Replacements in a nanobody against a putative transcriptional regulator

The surface covered by the binder was a largely nonpolar patch of helices and adjoining loops on a putative transcriptional regulator, with charged residues around its rim. The binder was a nanobody of 121 residues. All structures and binding outcomes described here were computed, and none came from an assay.

Target sequence: MSEMSENGRCEDLVADCRLRAATDLFAHTWDPVVLAALRPGPRRRHELRVVIGGMSDKVLTEALRRLGSHGLVARRPVAQAPTRIEYALTALGESLVDGPMRALGDWITEHGDELLDGQDNPAETRHRPTTV

Starting binder sequence: QVQLVESGGGLVQAGGSLRLSCAASGFLFFGYVMGWYRQAPGKQRELVAAINPAGDAAYADFVKGRFTISRGNAKNTVYLQMNSLSVEDTAVYYCATLENFDIDNNEALYWGQGTQVTVSS

In silico complex, binder last:
């Protein structure tokens, strides 16, 4: 069974596939957490598990695979211990963390209560003027 | 850039309770281990509690179940609920971001300015 060739042409989609690729980064709960946990510096796999907590080896493996496939995280041997593997943000990964992710975090800090209030206290519908 | 602002300190009677809060900004809070240190007069700072992104908590032995660390990721805030306070808990309490999740072997990356907790007999 063949895939449709239109997957390579973003302009042919109802939504831009670049926009979908960006929003898919947030479709998995742990992916942004792994990115944030790597901002201070490179970490080995077991260090990531301990620092983040609450996820299985399998969940971490899948997160690292997805982040690597997007070019956001690099897997590399430790220079003086080549059987050890560490993970680090790439330049693209750093730009994502320092730019859009930080901006979203700042926005939520400033407006998070407003979002929660909207869920608990729906805005009243304003009357439109009635013309006679 | 990175800011950690503690609040909730004050004077309390022995046996009483206080809830400390720490508002964080300038970094991706949800991906960091957060913690509380304290420093009594003439003593070195000591790690009181730590909490990782998943919400796992670790406590120093002297806490003895009296304190609870928690985090509100939607509000970028970490809390320390302190119950059954004694005079020995009198200290400046500092919010911090931590390098790892280990109560006995850890380092802070960033510090707040601290909030005074005073327990009177």
């Amino acid at each position: 069974m063949s895939e449709m060739s239109e997957n390579g042409r973003c302009e042919d989609l109802v939504a831009d596939c670049r926009l979908r690729a960006a929003t898919d980064l947030f479709a998995h709960t742990w992916d942004p957490v792994v990115l944030a946990a790597l901002r201070p510096g490179p970490r080995r796999r077991h260090e990531l598990r301990v620092v983040i907590g609450g996820m299985s080896d399998k969940v971490l493996t899948e997160a690292l695979r997805r982040l690597g496939s997007h070019g956001l995280v690099a897997r590399r041997p430790v220079a003086q211990a080549p059987t050890r593997i560490e993970y680090a943000l790439t330049a693209l990964g750093e730009s994502l963390v320092d730019g859009p992710m930080r901006a979203l975090g700042d926005w939520i800090t400033e407006h998070g209560d407003e979002l929660l209030d909207g869920q608990d206290n729906p805005a009243e519908t304003r009357h439109r003027p009635t013309t006679v | 850039q990175v800011q950690l602002v503690e609040s909730g300190g004050g004077l309390v009677q022995a046996g009483g309770s206080l809830r400390l809060s720490c508002a964080a900004s300038g970094f991706l809070f949800f991906g960091y281990v957060m913690g509380w240190y304290r420093q009594a007069p003439g003593k070195q700072r000591e790690l009181v509690a730590a909490i990782n992104p998943a919400g796992d908590a670790a406590y120093a032995d002297f806490v003895k179940g009296r304190f609870t660390i928690s985090r509100g990721n939607a509000k970028n805030t970490v809390y320390l609920q302190m119950n059954s306070l004694s005079v020995e808990d009198t200290a400046v309490y500092y919010c911090a971001t931590l390098e790892n999740f280990d109560i006995d072997n850890n380092e802070a990356l960033y510090w707040g300015q601290g909030t005074q907790v005073t327990v009177s007999s």

Residues were numbered sequentially along each chain, not by an antibody scheme. In the starting model, the binder's CDR1 loop lay against target Pro32, Val33, Ala36, Pro40, Val51, Val97 and Met101. CDR2 met target Val33, Ile52 and Gly53, while CDR3 reached target Pro40, Arg43 and Val50. From the framework, Lys75 formed a salt bridge with target Asp113, and Asn76 hydrogen-bonded to target Thr109. Each trial was built on and compared with the template, meaning the best design up to that point.

Trial 1 made the replacement Y32M in CDR1, where the tyrosine had rested on target Pro40. On this replacement, predicted binding was essentially unaffected, and the template was kept. Met32 found no lasting partner, while binder Phe27 took over target Met101 from binder Leu28 and also reached target Gly105. These shifts may have offset the loss of the ring.

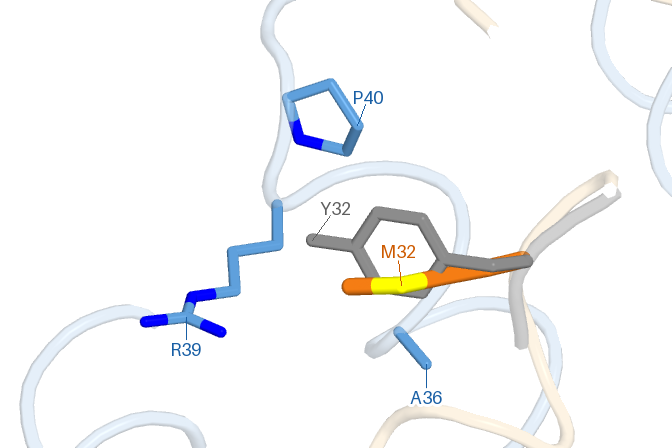
Y32M beside target Ala36, Arg39 and Pro40, with the old side chain gray, the new one orange and target residues blue. Throughout, dashed lines are the polar contacts of just the one model drawn; the description keeps to bonds found in a majority of the models.

Trial 2 introduced N52F in CDR2, whose asparagine lay against target Ile52. Given N52F, the model expected diminished binding, and the replacement was dropped. The variant could not be placed reliably on the target. A phenyl ring might seem a natural partner for isoleucine, but it was probably too bulky for this site.

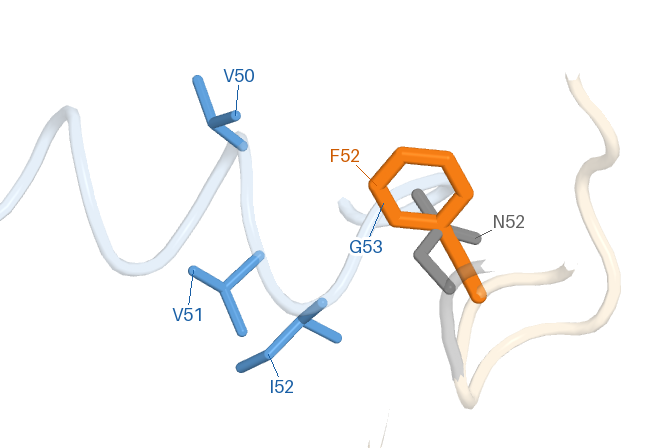
N52F with target Val50, Val51, Ile52 and Gly53.

Trial 3 tested N100F in CDR3, at an asparagine that only grazed target Val51. In the prediction, N100F left the binder about as sticky toward the target as before, so the template stood. Phe100 merely brushed target Arg43, Glu47 and Val51, and the salt bridge from binder Lys75 to target Asp113 disappeared. The added nonpolar surface apparently found nowhere to bury itself.

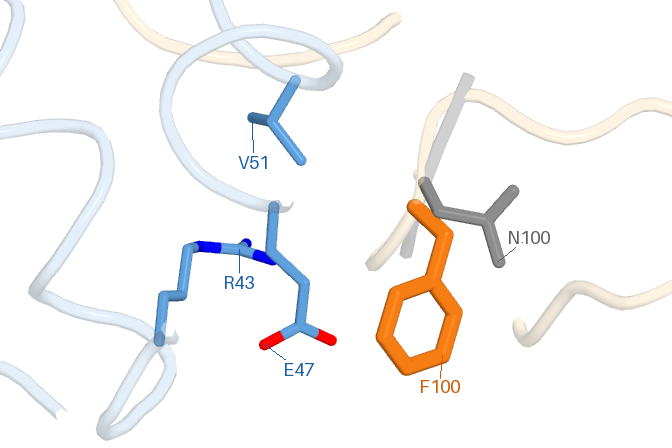
N100F with target Arg43, Glu47 and Val51.

Trial 4 made F101L in CDR3, where the phenylalanine sat against target Val50. Modeling suggested that, upon F101L, the binder lost affinity, and Phe101 was retained. No dependable bound arrangement emerged. Leucine is also hydrophobic, so the size or flat face of the ring seemed to matter.

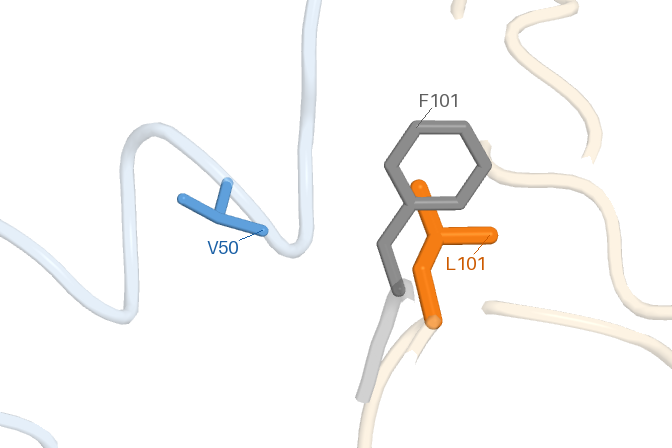
F101L with target Val50.

Trial 5 introduced L109E in CDR3, at a leucine that leaned on target Pro40. With L109E, predicted binding improved, and the variant became the template. Glu109 formed a salt bridge with target Arg39, a charge pairing that plausibly suited this rim better than a nonpolar contact. The CDR1 region shifted too: binder Ser25 met target Thr109, and the backbone of binder Gly26 hydrogen-bonded to target Asp106. Binder Leu28 traded target Ala36 and Val97 for Leu104, and binder Tyr32 left target Pro40.

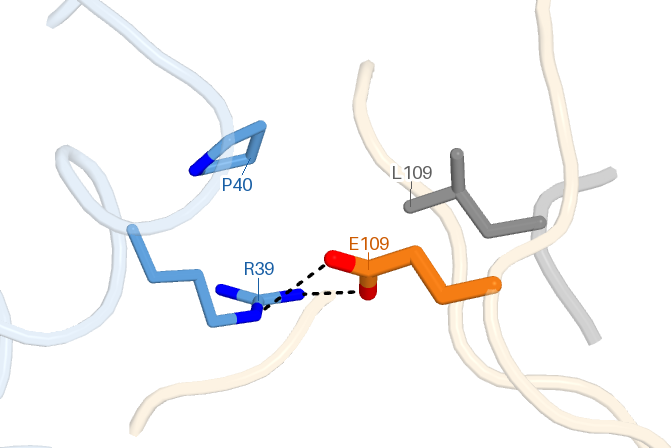
L109E with target Arg39 and Pro40.

Trial 6 tested D56L in CDR2, where the aspartate made only glancing contact with target Gly53 and Gly54. Given D56L, expected binding was greatly diminished, and the template was unchanged. The model found no convincing placement. The faint original contacts did not explain so large an effect, although leucine may have been poorly suited to an exposed site.

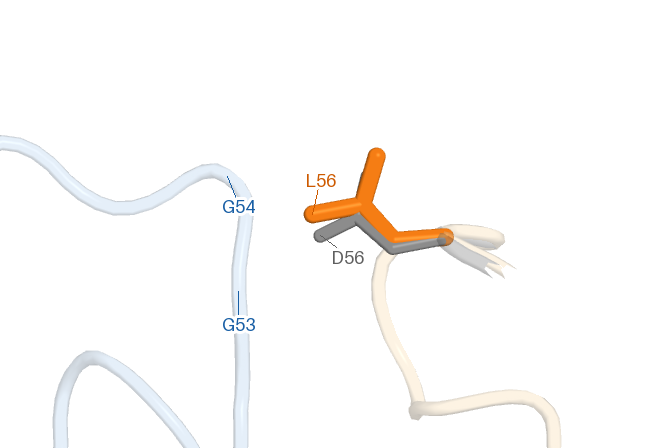
D56L with target Gly53 and Gly54, the variant laid onto the earlier design's pose.

Trial 7 made E109D, shortening the CDR3 side chain that paired with target Arg39. As modeled, E109D rendered the binder far less sticky toward the target, so Glu109 stayed. The bound position became uncertain. Because the charge was preserved, the likely issue was reach: aspartate holds its carboxylate one methylene closer to the backbone.

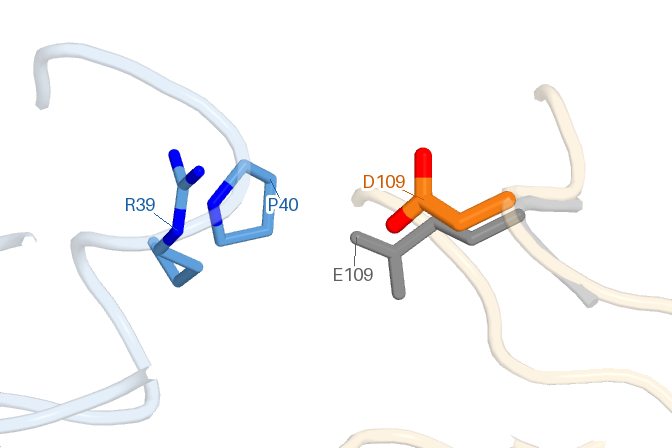
E109D with target Arg39 and Pro40.

Trial 8 combined G26I and Y32W in CDR1. The Gly26 backbone had bonded to target Asp106, and Tyr32 now lay against target Ala36 and Arg39. Modeling suggested that the pair cost the binder a great deal of affinity, and neither was kept. No trustworthy complex resulted. Isoleucine may have restricted the backbone, or tryptophan may have crowded the target surface, but their effects could not be separated.

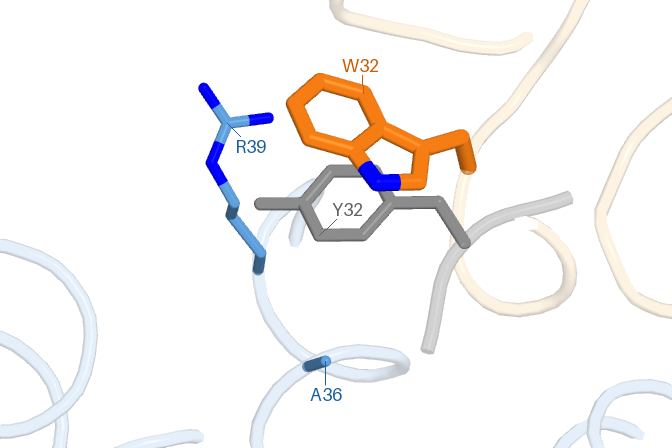
Y32W with target Ala36 and Arg39.

Trial 9 paired G31E in CDR1 with P53I in CDR2. Gly31 had skimmed target Val33, Ala36 and Arg39, while Pro53 nestled against target Val33 and Ile52. With this pair, predicted binding suffered badly, and the template stood. The variant had no well-defined position on the target. A charge near nonpolar residues and a branched side chain in place of proline were both possible causes.

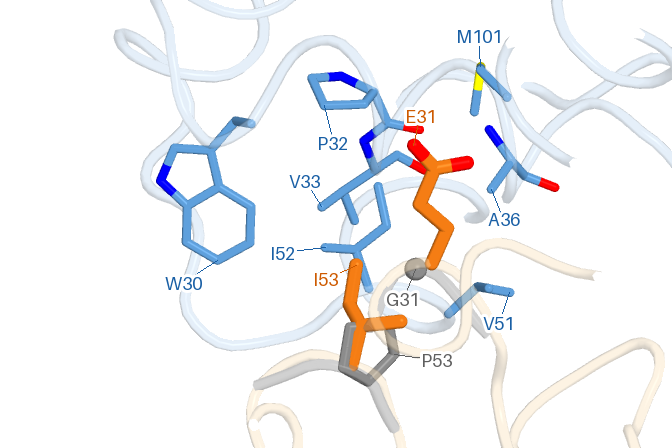
G31E and P53I near target Val33, Ala36, Val51 and Ile52, the variant laid onto the earlier design's pose.

Trial 10 introduced E99R in CDR3. The glutamate had touched target Pro40 and made a backbone hydrogen bond to target Arg43. Given E99R, the model expected improved binding, and it joined L109E in the template. Arg99 kept the Arg43 bond and added a hydrogen bond to the backbone of target Pro40. Arginine can donate to a backbone carbonyl, which a carboxylate cannot, and this may have explained the gain. Elsewhere, binder Gly26 switched its backbone bond from target Asp106 to Arg102, and binder Leu28 and Phe30 settled on target Ala36. Binder Ser25 left target Thr109, and binder Leu28 left target Leu104.

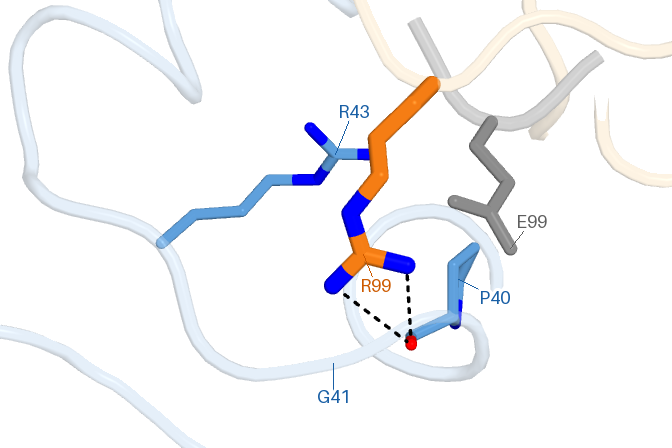
E99R with target Pro40, Gly41 and Arg43.

Trial 11 tested V33M in CDR1, where binder Val33 pressed against target Val51. In the prediction, V33M made the binder much less sticky toward the target, and it was discarded. Met33 still met target Val51, and binder Leu28 gained contact with target Arg102. The contacts did not account for the drop, though compact valine may simply have fitted better.

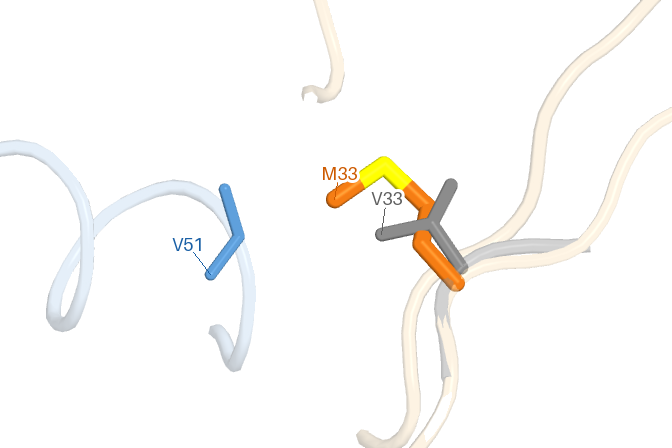
V33M with target Val51.

Trial 12 made R99V in CDR3, at the arginine that bonded to the backbone of target Pro40 and, through its own backbone, to target Arg43. Modeling suggested that, upon R99V, the binder lost affinity, so Arg99 remained. Val99 touched Pro40 and kept the Arg43 bond, much as glutamate had. Binder Asn100 gained a hydrogen bond to target Arg43, and binder Glu109 recovered its salt bridge to target Arg39, which had not stayed firm in the template. However, the CDR1 contacts with target Ala36 and Arg102 that arrived with arginine were lost. The preference over both valine and glutamate pointed to the value of a long hydrogen-bond donor.

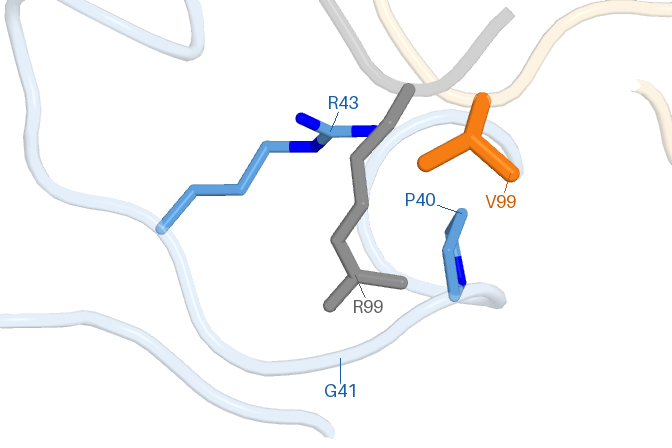
R99V with target Pro40, Gly41 and Arg43.

Trial 13 applied N52F to the current template, in which Asn52 of CDR2 touched target Ile52 and hydrogen-bonded to the backbone of target Val50. On the matter of N52F, predicted binding suffered severely, and the asparagine stayed. The model could not settle on a complex. Phenylalanine lacks the amide needed for that bond, but its bulk was the more likely cause common to both trials at this position.

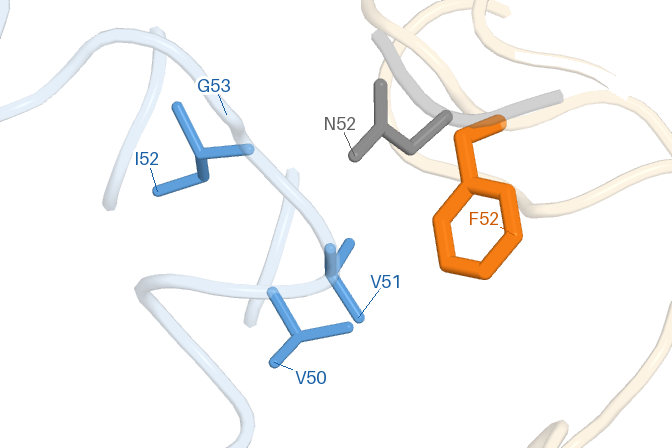
N52F beside target Val50, Val51, Ile52 and Gly53.

Trial 14 introduced F27Y in CDR1, where the phenylalanine scarcely reached target Arg102. Given F27Y, the model expected sharply diminished binding, and the template was retained. Tyr27 lay against target Val97. That contact alone did not explain the result, although bringing a hydroxyl to a nonpolar surface may have been costly.

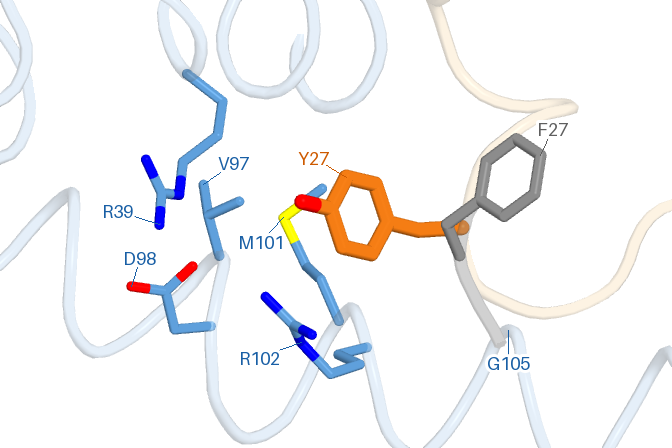
F27Y near target Val97, Asp98, Met101 and Arg102, the old binder laid onto the new pose.

Trial 15 tested F101S at the CDR3 ring that covered target Val50. As computed, F101S rendered the binder far less sticky toward the target, and it was not carried forward. No reliable binding geometry was found. Together with the leucine result, this suggested that target Val50 was best covered by a large aromatic side chain.

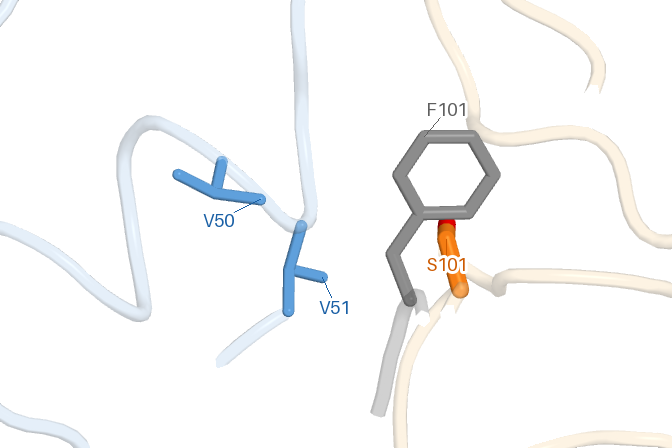
F101S with target Val50 and Val51.

Trial 16 combined G26Q and G31R in CDR1. The Gly26 backbone had bonded to target Arg102, and Gly31 lightly touched target Val33, Ala36 and Ala37. Modeling suggested a large loss of affinity, and both glycines were kept. The variant's placement was doubtful. The loop may have needed glycine's small size or backbone freedom, though neither position was tested alone.

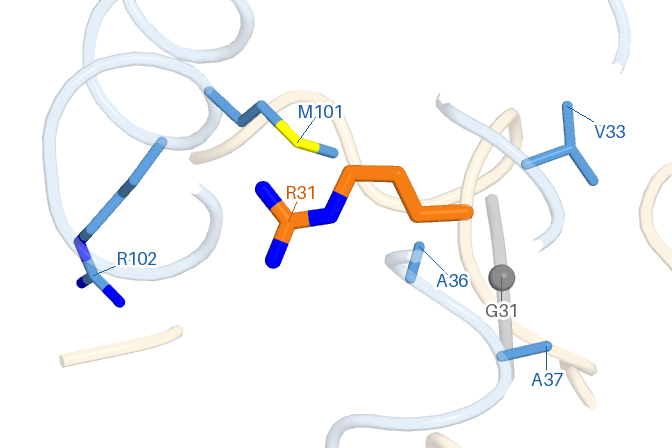
G31R with target Val33, Ala36, Ala37, Met101 and Arg102.

Trial 17 made A54I in CDR2. The alanine had sat against target Gly53 and shared a backbone-to-backbone hydrogen bond with target Ile52. With A54I, predicted binding suffered heavily, and the template stood. The model gave no secure docking arrangement. Such a bond requires the main chains to approach closely, which a bulky, branched side chain probably hindered.

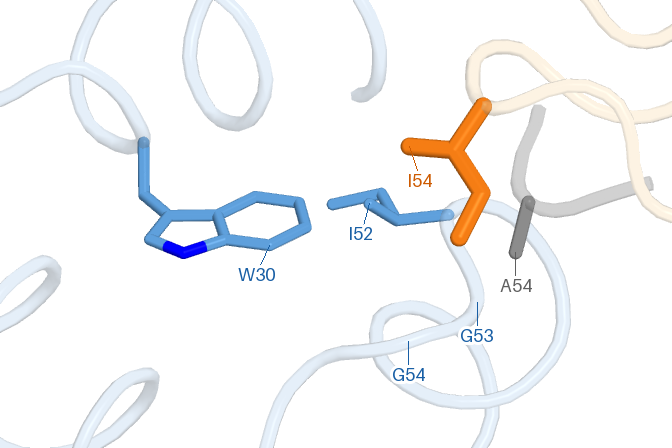
A54I with target Trp30, Ile52, Gly53 and Gly54.

Trial 18 paired P53M with A54G in CDR2. Pro53 had rested on target Ile52, while Ala54 bonded to that residue's backbone and touched target Gly53. Given this pair, the model expected improved binding, and both entered the template. Met53 spread across target Val33, Ala37, Val51 and Ile52 and formed a main-chain hydrogen bond with Val51, while binder Gly54 preserved the bond to target Ile52. Binder Arg99 gained a bond to the backbone of target Pro42 but came close to the like charge of target Arg43. Binder Phe30 left target Pro32, and binder Asn52 left target Ile52. Methionine offers a flexible nonpolar chain and the backbone NH that proline lacks, and glycine may have let the loop adjust, but neither could be credited alone.

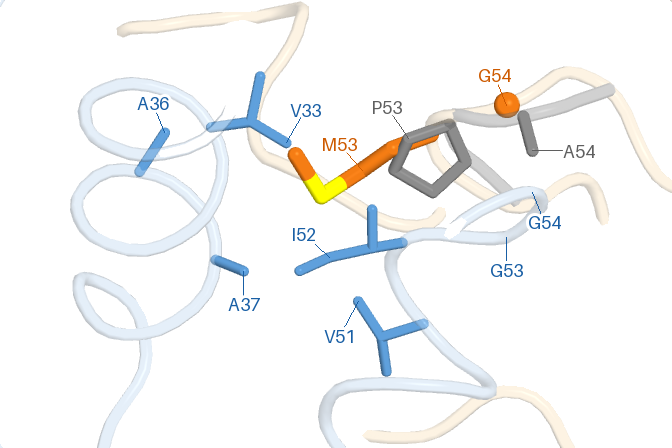
P53M and A54G with target Val33, Ala37, Val51, Ile52 and Gly53.

The best design overall was that of trial 18, carrying P53M, A54G, E99R and L109E. Its predicted binding was far better than that of the starting design, and its interface was modeled with moderate confidence.

Final binder sequence: QVQLVESGGGLVQAGGSLRLSCAASGFLFFGYVMGWYRQAPGKQRELVAAINMGGDAAYADFVKGRFTISRGNAKNTVYLQMNSLSVEDTAVYYCATLRNFDIDNNEAEYWGQGTQVTVSS

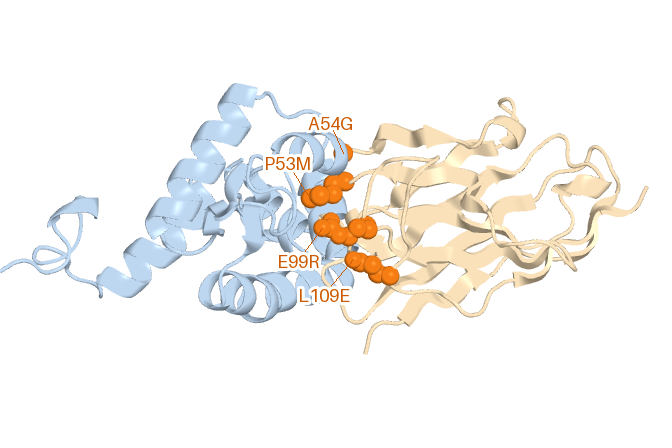
The whole final complex, with the target pale blue, the binder pale orange and the side chains that differ from the start as orange spheres.

Taken together, the predictions favored a binder that fitted closely along target Val50, Val51 and Ile52, combining nonpolar packing with hydrogen bonds to the target backbone. On the binder, that meant aromatic Phe101, compact Val33, small polar Asn52, and flexible Met53 paired with Gly54. Binder Leu28 and Phe30 covered the helical patch around target Ala36 and Met101, while framework Lys75 and Asn76 met target Asp113 and Thr109, although these positions were never varied. Binder Tyr32 rested on target Pro40, but methionine had been tolerated there.

Along the target loop from Arg39 to Arg43, the predictions favored long, charged side chains: arginine at binder position 99, able to bond to the target backbone, and glutamate over leucine or aspartate at 109, though its salt bridge was not among the final design's steady contacts. They argued against added bulk at binder positions 33, 52 and 54, a smaller side chain at 101, tyrosine at 27 and leucine at 56. Less certainly, because those replacements came only in pairs, they also favored leaving binder Gly26 and Gly31 alone.